User: The target is the lipoyl-binding domain of glycine cleavage system H protein from Hydrogenovibrio crunogenus.

Target sequence: HAVVGITDFAQESLGDLMDVHLPEVGADIDQGEEIMSLESVKAASDIFSPLSGEVVAVNTELEDEPERVNDEPYDGGWLFKLA

Starting binder: NNANAFPEAGVVDLYVFVETDEDLARVIRLAERDLRTTDPSTPAMRGIILFLRRMLRELKAEKARRAAQ

The predicted pose of the binder on its target:
Amino acid sequence: HAVVGITDFAQESLGDLMDVHLPEVGADIDQGEEIMSLESVKAASDIFSPLSGEVVAVNTELEDEPERVNDEPYDGGWLFKLA
Amino acid sequence: NNANAFPEAGVVDLYVFVETDEDLARVIRLAERDLRTTDPSTPAMRGIILFLRRMLRELKAEKARRAAQ
């Protein structure tokens, strides 16, 4: 599977995340399609998929702990997986 | 400012990590297919092409690094 997240640069630019609106598992997506959004103290940002594929997993812990994206962007802060 | 080339969408810099060597080969093939089928007629689609080319370069470099282990 391909794991997708935001970089340390992106989380620093966005600021503290307040909410993460994750995609649905099982959704089929095209590259460049808007699939989820992030809300930070500064703004809301849309996430466009880097690849075509099926969403096979989402990080549901972010529903309760969006700050994991800020604290561990490459570990516990992952967003979704594509197959 | 980042690798994602969708300027009008408030672009967020993304990473892609591929867990297994089999998945890495498959994702490279999928990205190559997507690159072949993306119509370059608009600025937005050209931005997707640029992102796919960068991602493919990085994935192929990672594949080479794993093979050298």

Model: All the interfaces are computer models, and every effect on binding is predicted from them rather than measured.

User: The first candidate makes two swaps in the binder, F17Q and A44R. F17, on the strand, shares a backbone hydrogen bond with target V3; A44, on helix 2, has no lasting contact. Would this hurt the binder's grip?

Model: No, the predicted grip improves, making this the running best. Q17 keeps the backbone bond, R44 rests against target F48, and binder L30 and L52 gain contacts around target L51. The longer side chain at 44 may explain the gain, but this pair cannot separate the swaps.

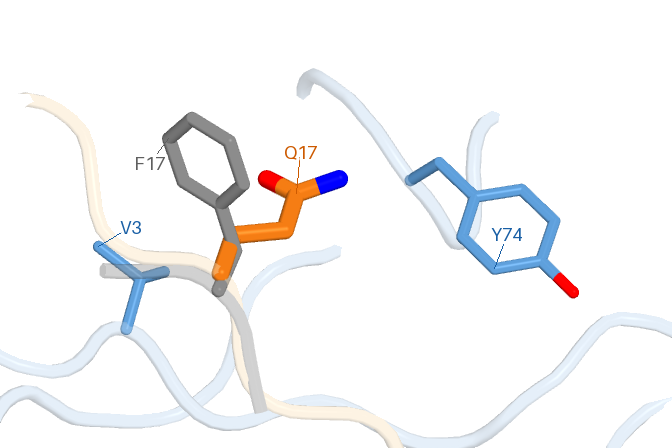
F17Q beside target V3 and Y74, with the old side chain gray, the new one orange and target residues blue. Each close-up shows one of several predicted models, with close polar atoms joined by dashes; the discussion ignores those that don't recur across predictions.

User: Binder V18, in a loop, sits against target A2, and L52, on helix 2, against target L51. Tell me whether V18Q with L52M gains or loses affinity.

Model: It loses predicted affinity, so neither swap stays. Q18 only grazes target H1, while M52 shifts to target Q31 and P50. Giving up either original hydrophobic contact could be the cost.

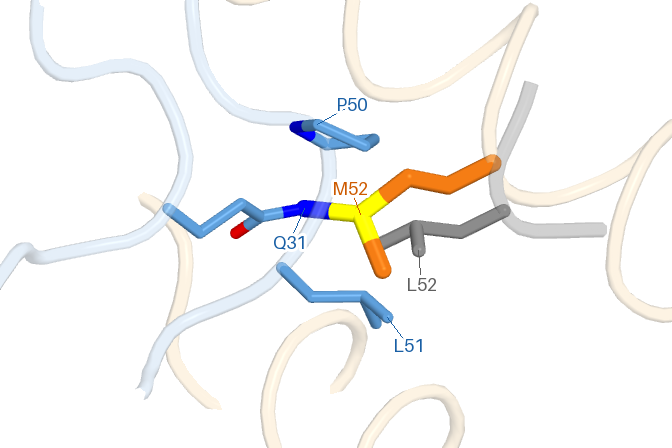
L52M with target Q31, P50 and L51.

User: Loop residue D13 bonds to target T7 through backbone and side chain, and the binder's strand residue L14 nestles against target I6, I47 and P50. Does D13Q with L14N make a weaker binder?

Model: Yes, it is predicted to be weaker. Q13 keeps the backbone bond and meets target F9 but loses the side-chain bond. N14 leaves its hydrophobic partners to touch target V4 and bond to the backbone of target F48. A polar amide probably suits this greasy patch poorly, though either swap may contribute.

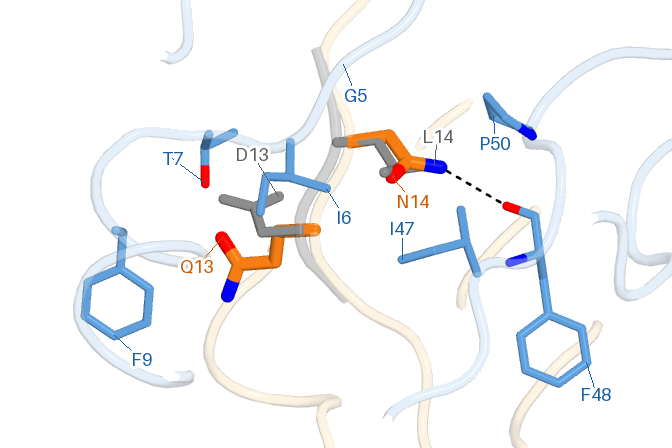
L14N and D13Q among target I6, T7, F9, I47, F48 and P50.

User: Binder L30, on helix 1, leans on target L51 and S52. Could you check whether L30V, with D13E beside target T7, gives a stronger partner than the running best?

Model: No, the prediction is an equivalent one, and neither swap is kept. E13 preserves both bonds to target T7. The shorter V30 hardly reaches its partners, perhaps offset by binder R26 meeting target A83.

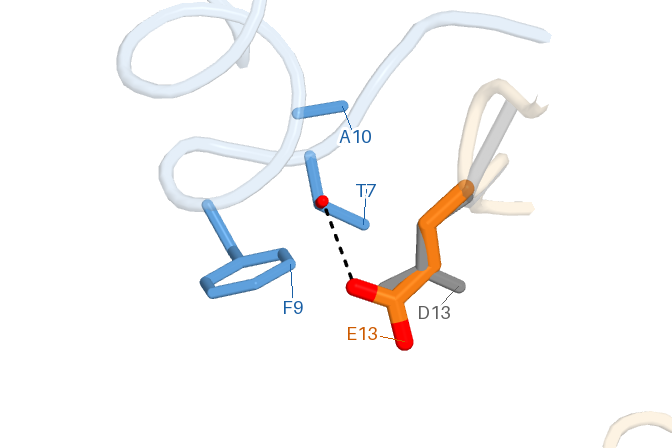
D13E near target T7, F9 and A10.

User: Strand residue V16 only brushes target A2, V3 and V4. Good or bad for binding: V16I, again with D13E beside target T7?

Model: Neither, in the predictions, so the running best stands. E13 again holds target T7, and I16 reaches target L51, apparently too small an addition to matter.

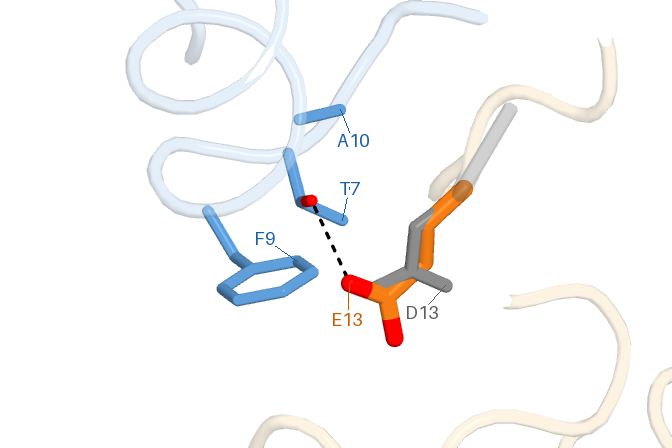
D13E alongside target T7, F9 and A10.

User: At that same lightly touching strand position, would V16S, paired with D13E, hurt the grip?

Model: Yes, it is expected to weaken binding. E13 keeps its bonds, while S16 merely skims target V3. Since D13E appears in two neutral candidates, serine is the likelier cause despite contacts gained elsewhere. Position 16 seems to need a hydrophobic side chain.

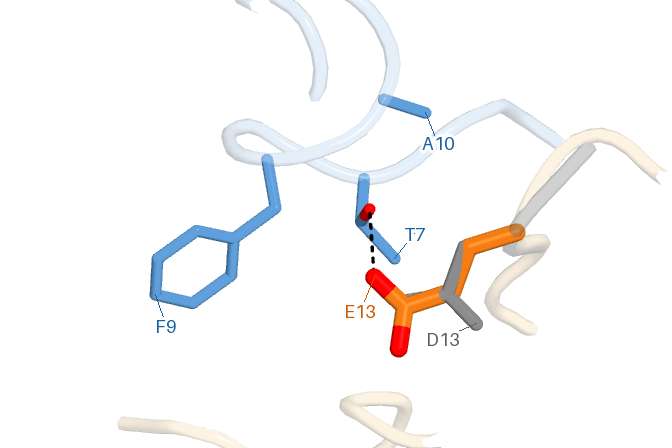
Target T7, F9 and A10 around D13E.

User: Binder Y15, on the strand, covers target G5, I6, T7, P73 and Y74, bonding to the backbones of G5 and P73. Binder L14 meets target I6, I47 and P50. Does L14M with Y15I gain or lose affinity?

Model: Neither; computed affinity is about unchanged, and the pair is set aside. M14 retains target I47 and P50. I15 keeps target G5, backbone bond included, and Y74, but loses the P73 bond. Strand pairing with hydrophobic cover may be enough here.

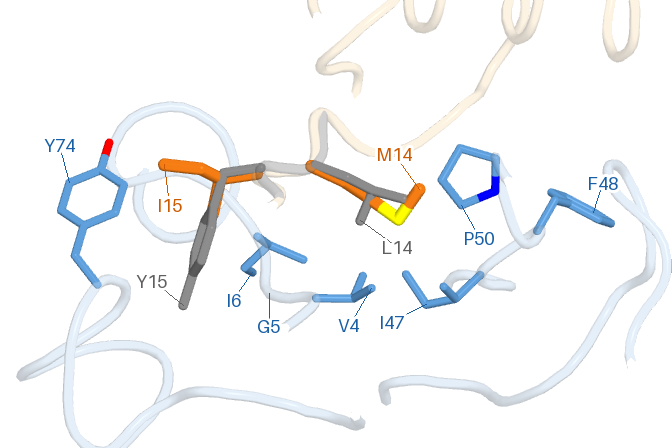
Y15I and L14M against target G5, I6, I47, P50 and Y74.

User: Loop residue V12 touches target I6 and I47. D34, on helix 1, touches target Q31 and bonds to the backbone and side chain of target S52. Does V12Y with D34M weaken the binder?

Model: No, modelled binding is much the same, so the running best stays. Y12 finds no stable partner, and M34 lies against target Q31, L51 and S52. That packing may compensate for the lost hydrogen bonds.

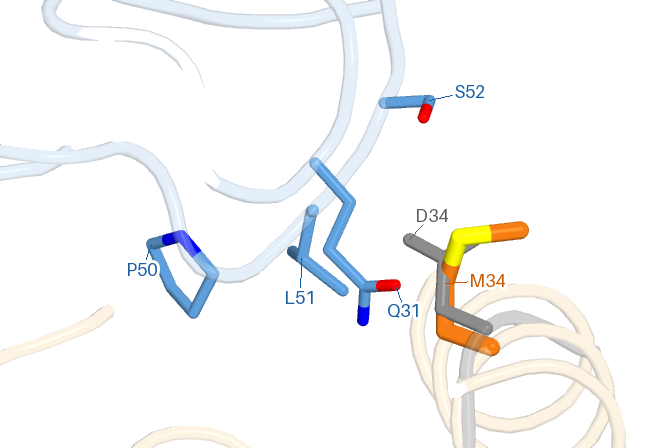
D34M facing target Q31, P50, L51 and S52.

User: Returning to binder L30, against target L51 and S52, does L30R alone give the target a stronger partner?

Model: Yes, a stronger predicted partner, and the new running best. R30 still touches target L51 and adds hydrogen bonds to the backbones of target S52 and A83; binder T37 also bonds to target Q31. Arginine probably fits because its stem preserves packing while its tip reaches backbone carbonyls.

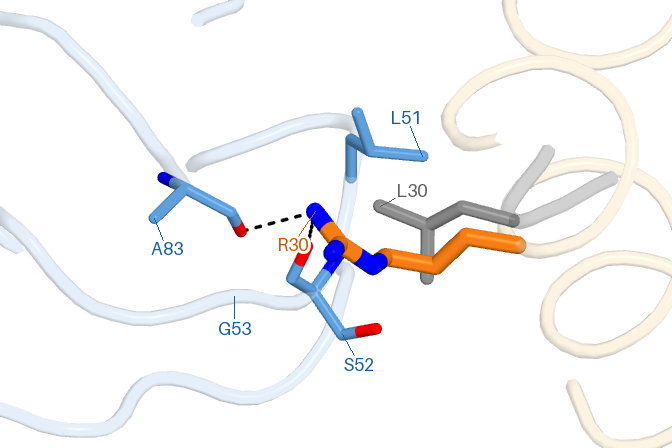
L30R with target L51, S52, G53 and A83.

User: Binder Q17 pairs its backbone with target V3. Good or bad for binding: reverting it with Q17F?

Model: Neither, as predicted binding goes, so Q17 remains. F17 keeps the bond and adds packing against target V3. The backbone seems to be what counts, which points to A44R as the likelier source of the first candidate's gain.

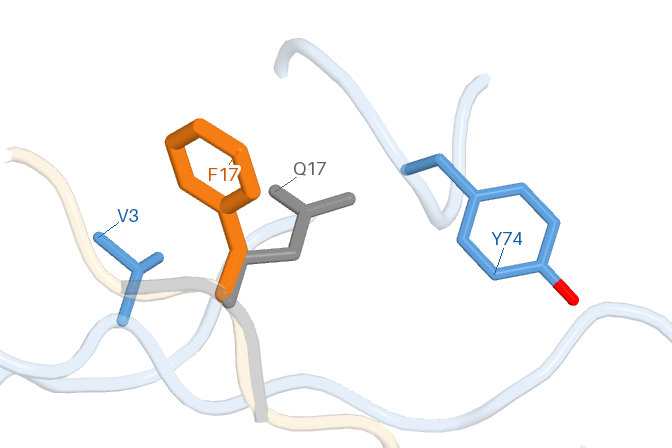
Q17F next to target V3 and Y74.

User: Loop residue E19 makes only glancing contact with target H1. Would E19D hurt the binder's grip?

Model: No, binding is expected to hold steady, and E19 stays. D19 touches target H1 just as faintly, so shortening this acid probably gives up little.

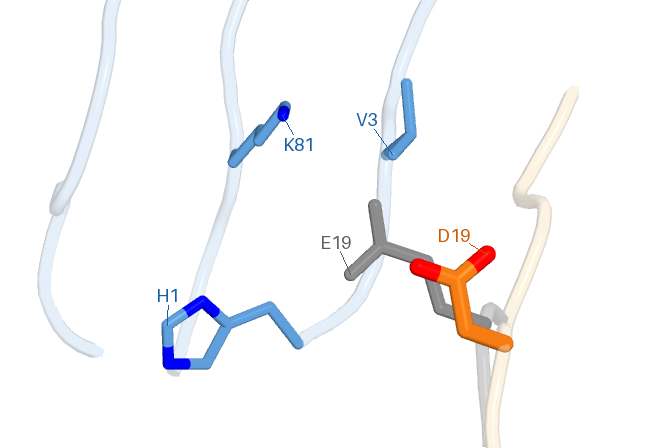
E19D near target H1, V3 and K81.

User: Binder V16 skims target A2, V3 and V4, while loop residue T38 hydrogen-bonds to target Q31. Tell me whether V16L with T38A gains or loses affinity.

Model: It gains predicted affinity, and both swaps join the running best. L16 settles against target V4, and A38 gives up the hydrogen bond. Binder M45 now meets target Q31, and binder L52 meets target L51. Better packing may outweigh the lost polar contacts, though neither swap can be credited alone.

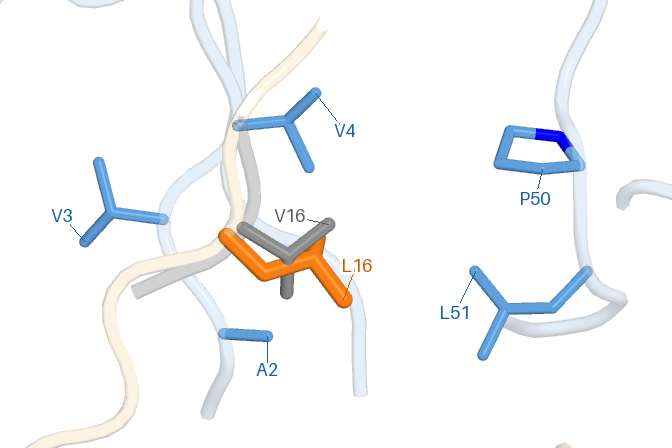
V16L among target A2, V3, V4, P50 and L51.

User: Binder D34 hydrogen-bonds to target S52, and binder R44 lies against target F48. Does D34Q with R44A make a weaker binder?

Model: Yes, far weaker in the predictions. Q34 touches target L51 and S52 and keeps the bond to the serine's backbone, but not its side chain. A44 loses target F48. Since an earlier candidate tolerates methionine at 34, shortening 44 is a plausible cause, although Q34 may share the blame.

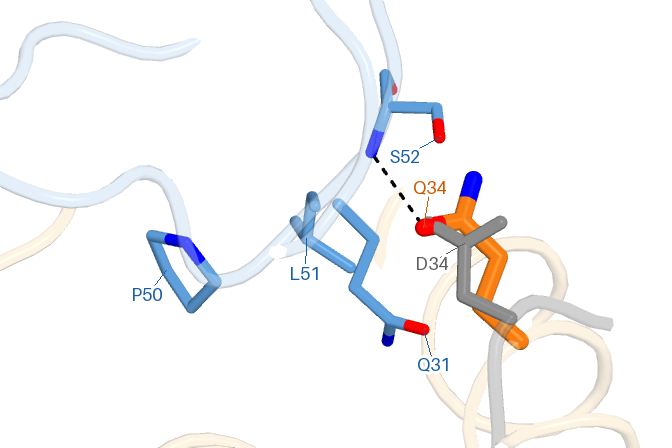
D34Q beside target Q31, P50, L51 and S52.

User: Binder F51, on helix 2, presses on target P50. Could you check whether F51M gives a stronger partner than the running best?

Model: Yes, it is computed to be stronger and is carried forward. M51 itself scarcely touches target P50, but binder I48 gains target F48, and binder R30 trades packing on target S52 for L51. A flexible side chain may let the helix seat better; the contacts do not clearly explain the gain.

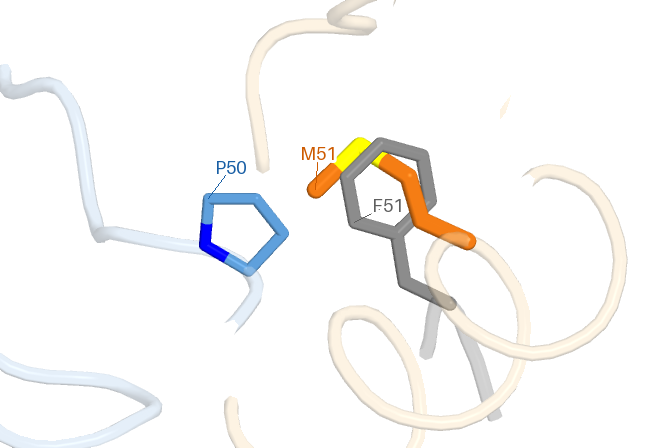
F51M next to target P50.

User: Binder V12 contacts target I6 and I47, and binder L52 contacts target P50 and L51. Good or bad for binding: V12F with L52V?

Model: Neither in the models, so both are left out. F12 reaches the target's L14, S45 and I47, while V52 retains only target P50. A gain at one position might cancel a loss at the other.

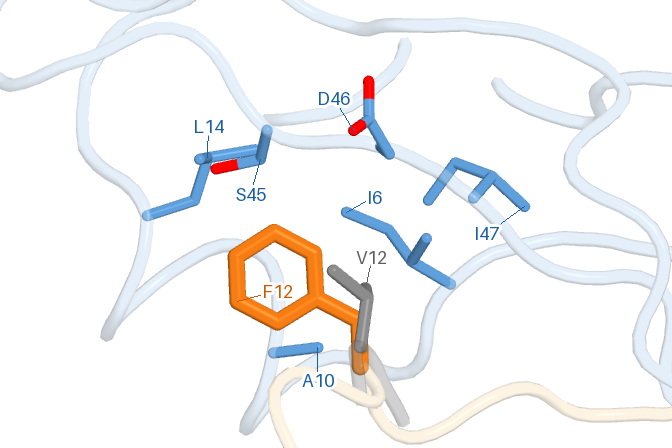
V12F with target I6, L14, S45 and I47.

User: N1, at the binder's tip, has no regular contact, while I48, on helix 2, sits against target G32 and F48. Would N1Q with I48R hurt the grip?

Model: Yes, predicted binding weakens. Q1 stays clear of the target, and R48 keeps the same partners, but binder L52 loses target P50. Position 48 is the likelier cause, perhaps because a long, charged side chain fits less snugly than isoleucine.

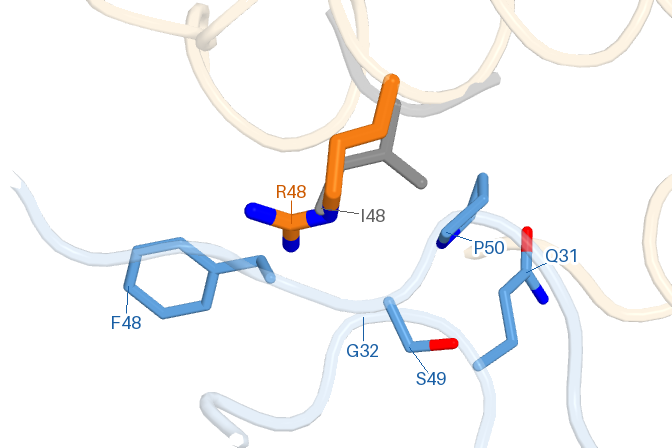
I48R among target Q31, G32, F48, S49 and P50.

User: In the running best, binder L16 only grazes target V3 and V4. Does L16W gain or lose affinity?

Model: It loses modelled affinity. W16 reaches target V4, P50, L51 and L82, but binder L14, D34 and L52 lose their packing against target P50, Q31 and L51, respectively. The bulky ring appears to make its contacts by displacing others.

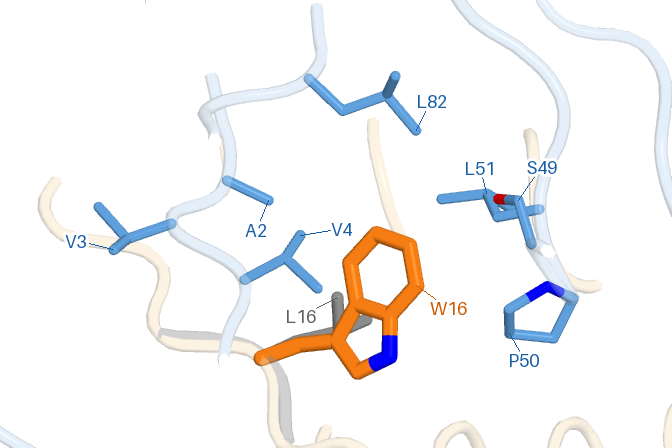
L16W with target V3, V4, P50, L51 and L82.

User: Binder Q17 bonds to the backbone of target V3, and R44 rests on target F48. Does Q17R with R44V weaken the binder?

Model: No, predicted binding is about level, and the running best stands. R17 keeps the backbone bond, packs against target V3 and bonds to the backbone of target Y74. V44 still touches target F48, suggesting that packing matters more than charge there, unless R17 masks a loss.

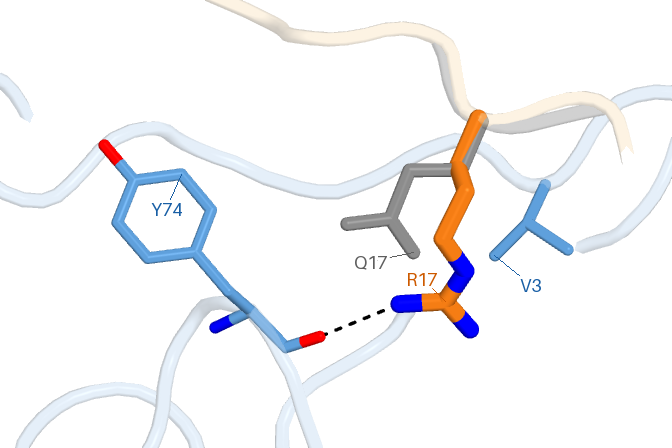
Q17R beside target V3 and Y74.

User: Binder N4, in the opening loop, has no persistent target contact. Does N4I give a stronger partner?

Model: No, an equivalent one is predicted, and N4 stays. I4 also makes no lasting contact, probably lying too far away to matter.

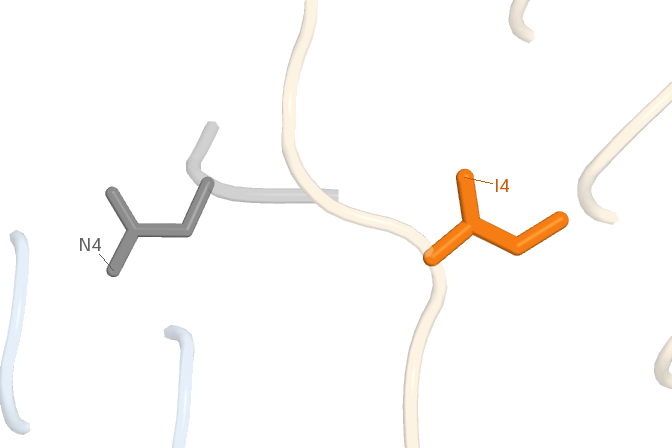
N4I, with the old binder laid onto the new pose and no target residue close enough to draw.

User: Which design is best overall, and what does this target want from a binder?

Model: The best carries V16L, F17Q, L30R, T38A, A44R and F51M. It is predicted to bind far better than the start, with a confidently modelled interface.

Final binder: NNANAFPEAGVVDLYLQVETDEDLARVIRRAERDLRTADPSTPRMRGIILMLRRMLRELKAEKARRAAQ

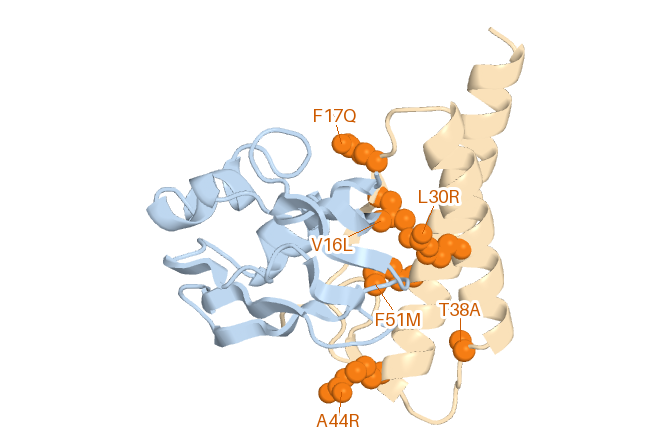
The whole final complex, with the target pale blue, the binder pale orange and side chains that differ from the start as orange spheres.

The predictions favor a binder whose backbone at 13, 15 and 17 pairs with target T7, G5 and V3. Either acid serves at binder position 13, tyrosine or isoleucine appears workable at 15, and 17 accepts varied side chains. Binder position 14 seems to need a hydrophobic residue against target I47 and P50, and 16 a medium aliphatic one, with leucine in the best design.

On helix 1, they favor arginine at 30, reaching the backbones of target S52 and A83, alongside D34 bonding to target S52. On helix 2, they favor enough side chain at 44 to meet target F48, isoleucine at 48, methionine over phenylalanine at 51, and leucine at 52 against target P50 and L51.

The clearest thing to avoid is tryptophan at 16. With less certainty, because the swaps come in pairs, the predictions also disfavor polar residues at binder positions 14, 16 and 18, arginine at 48, and especially glutamine at 34 combined with alanine at 44.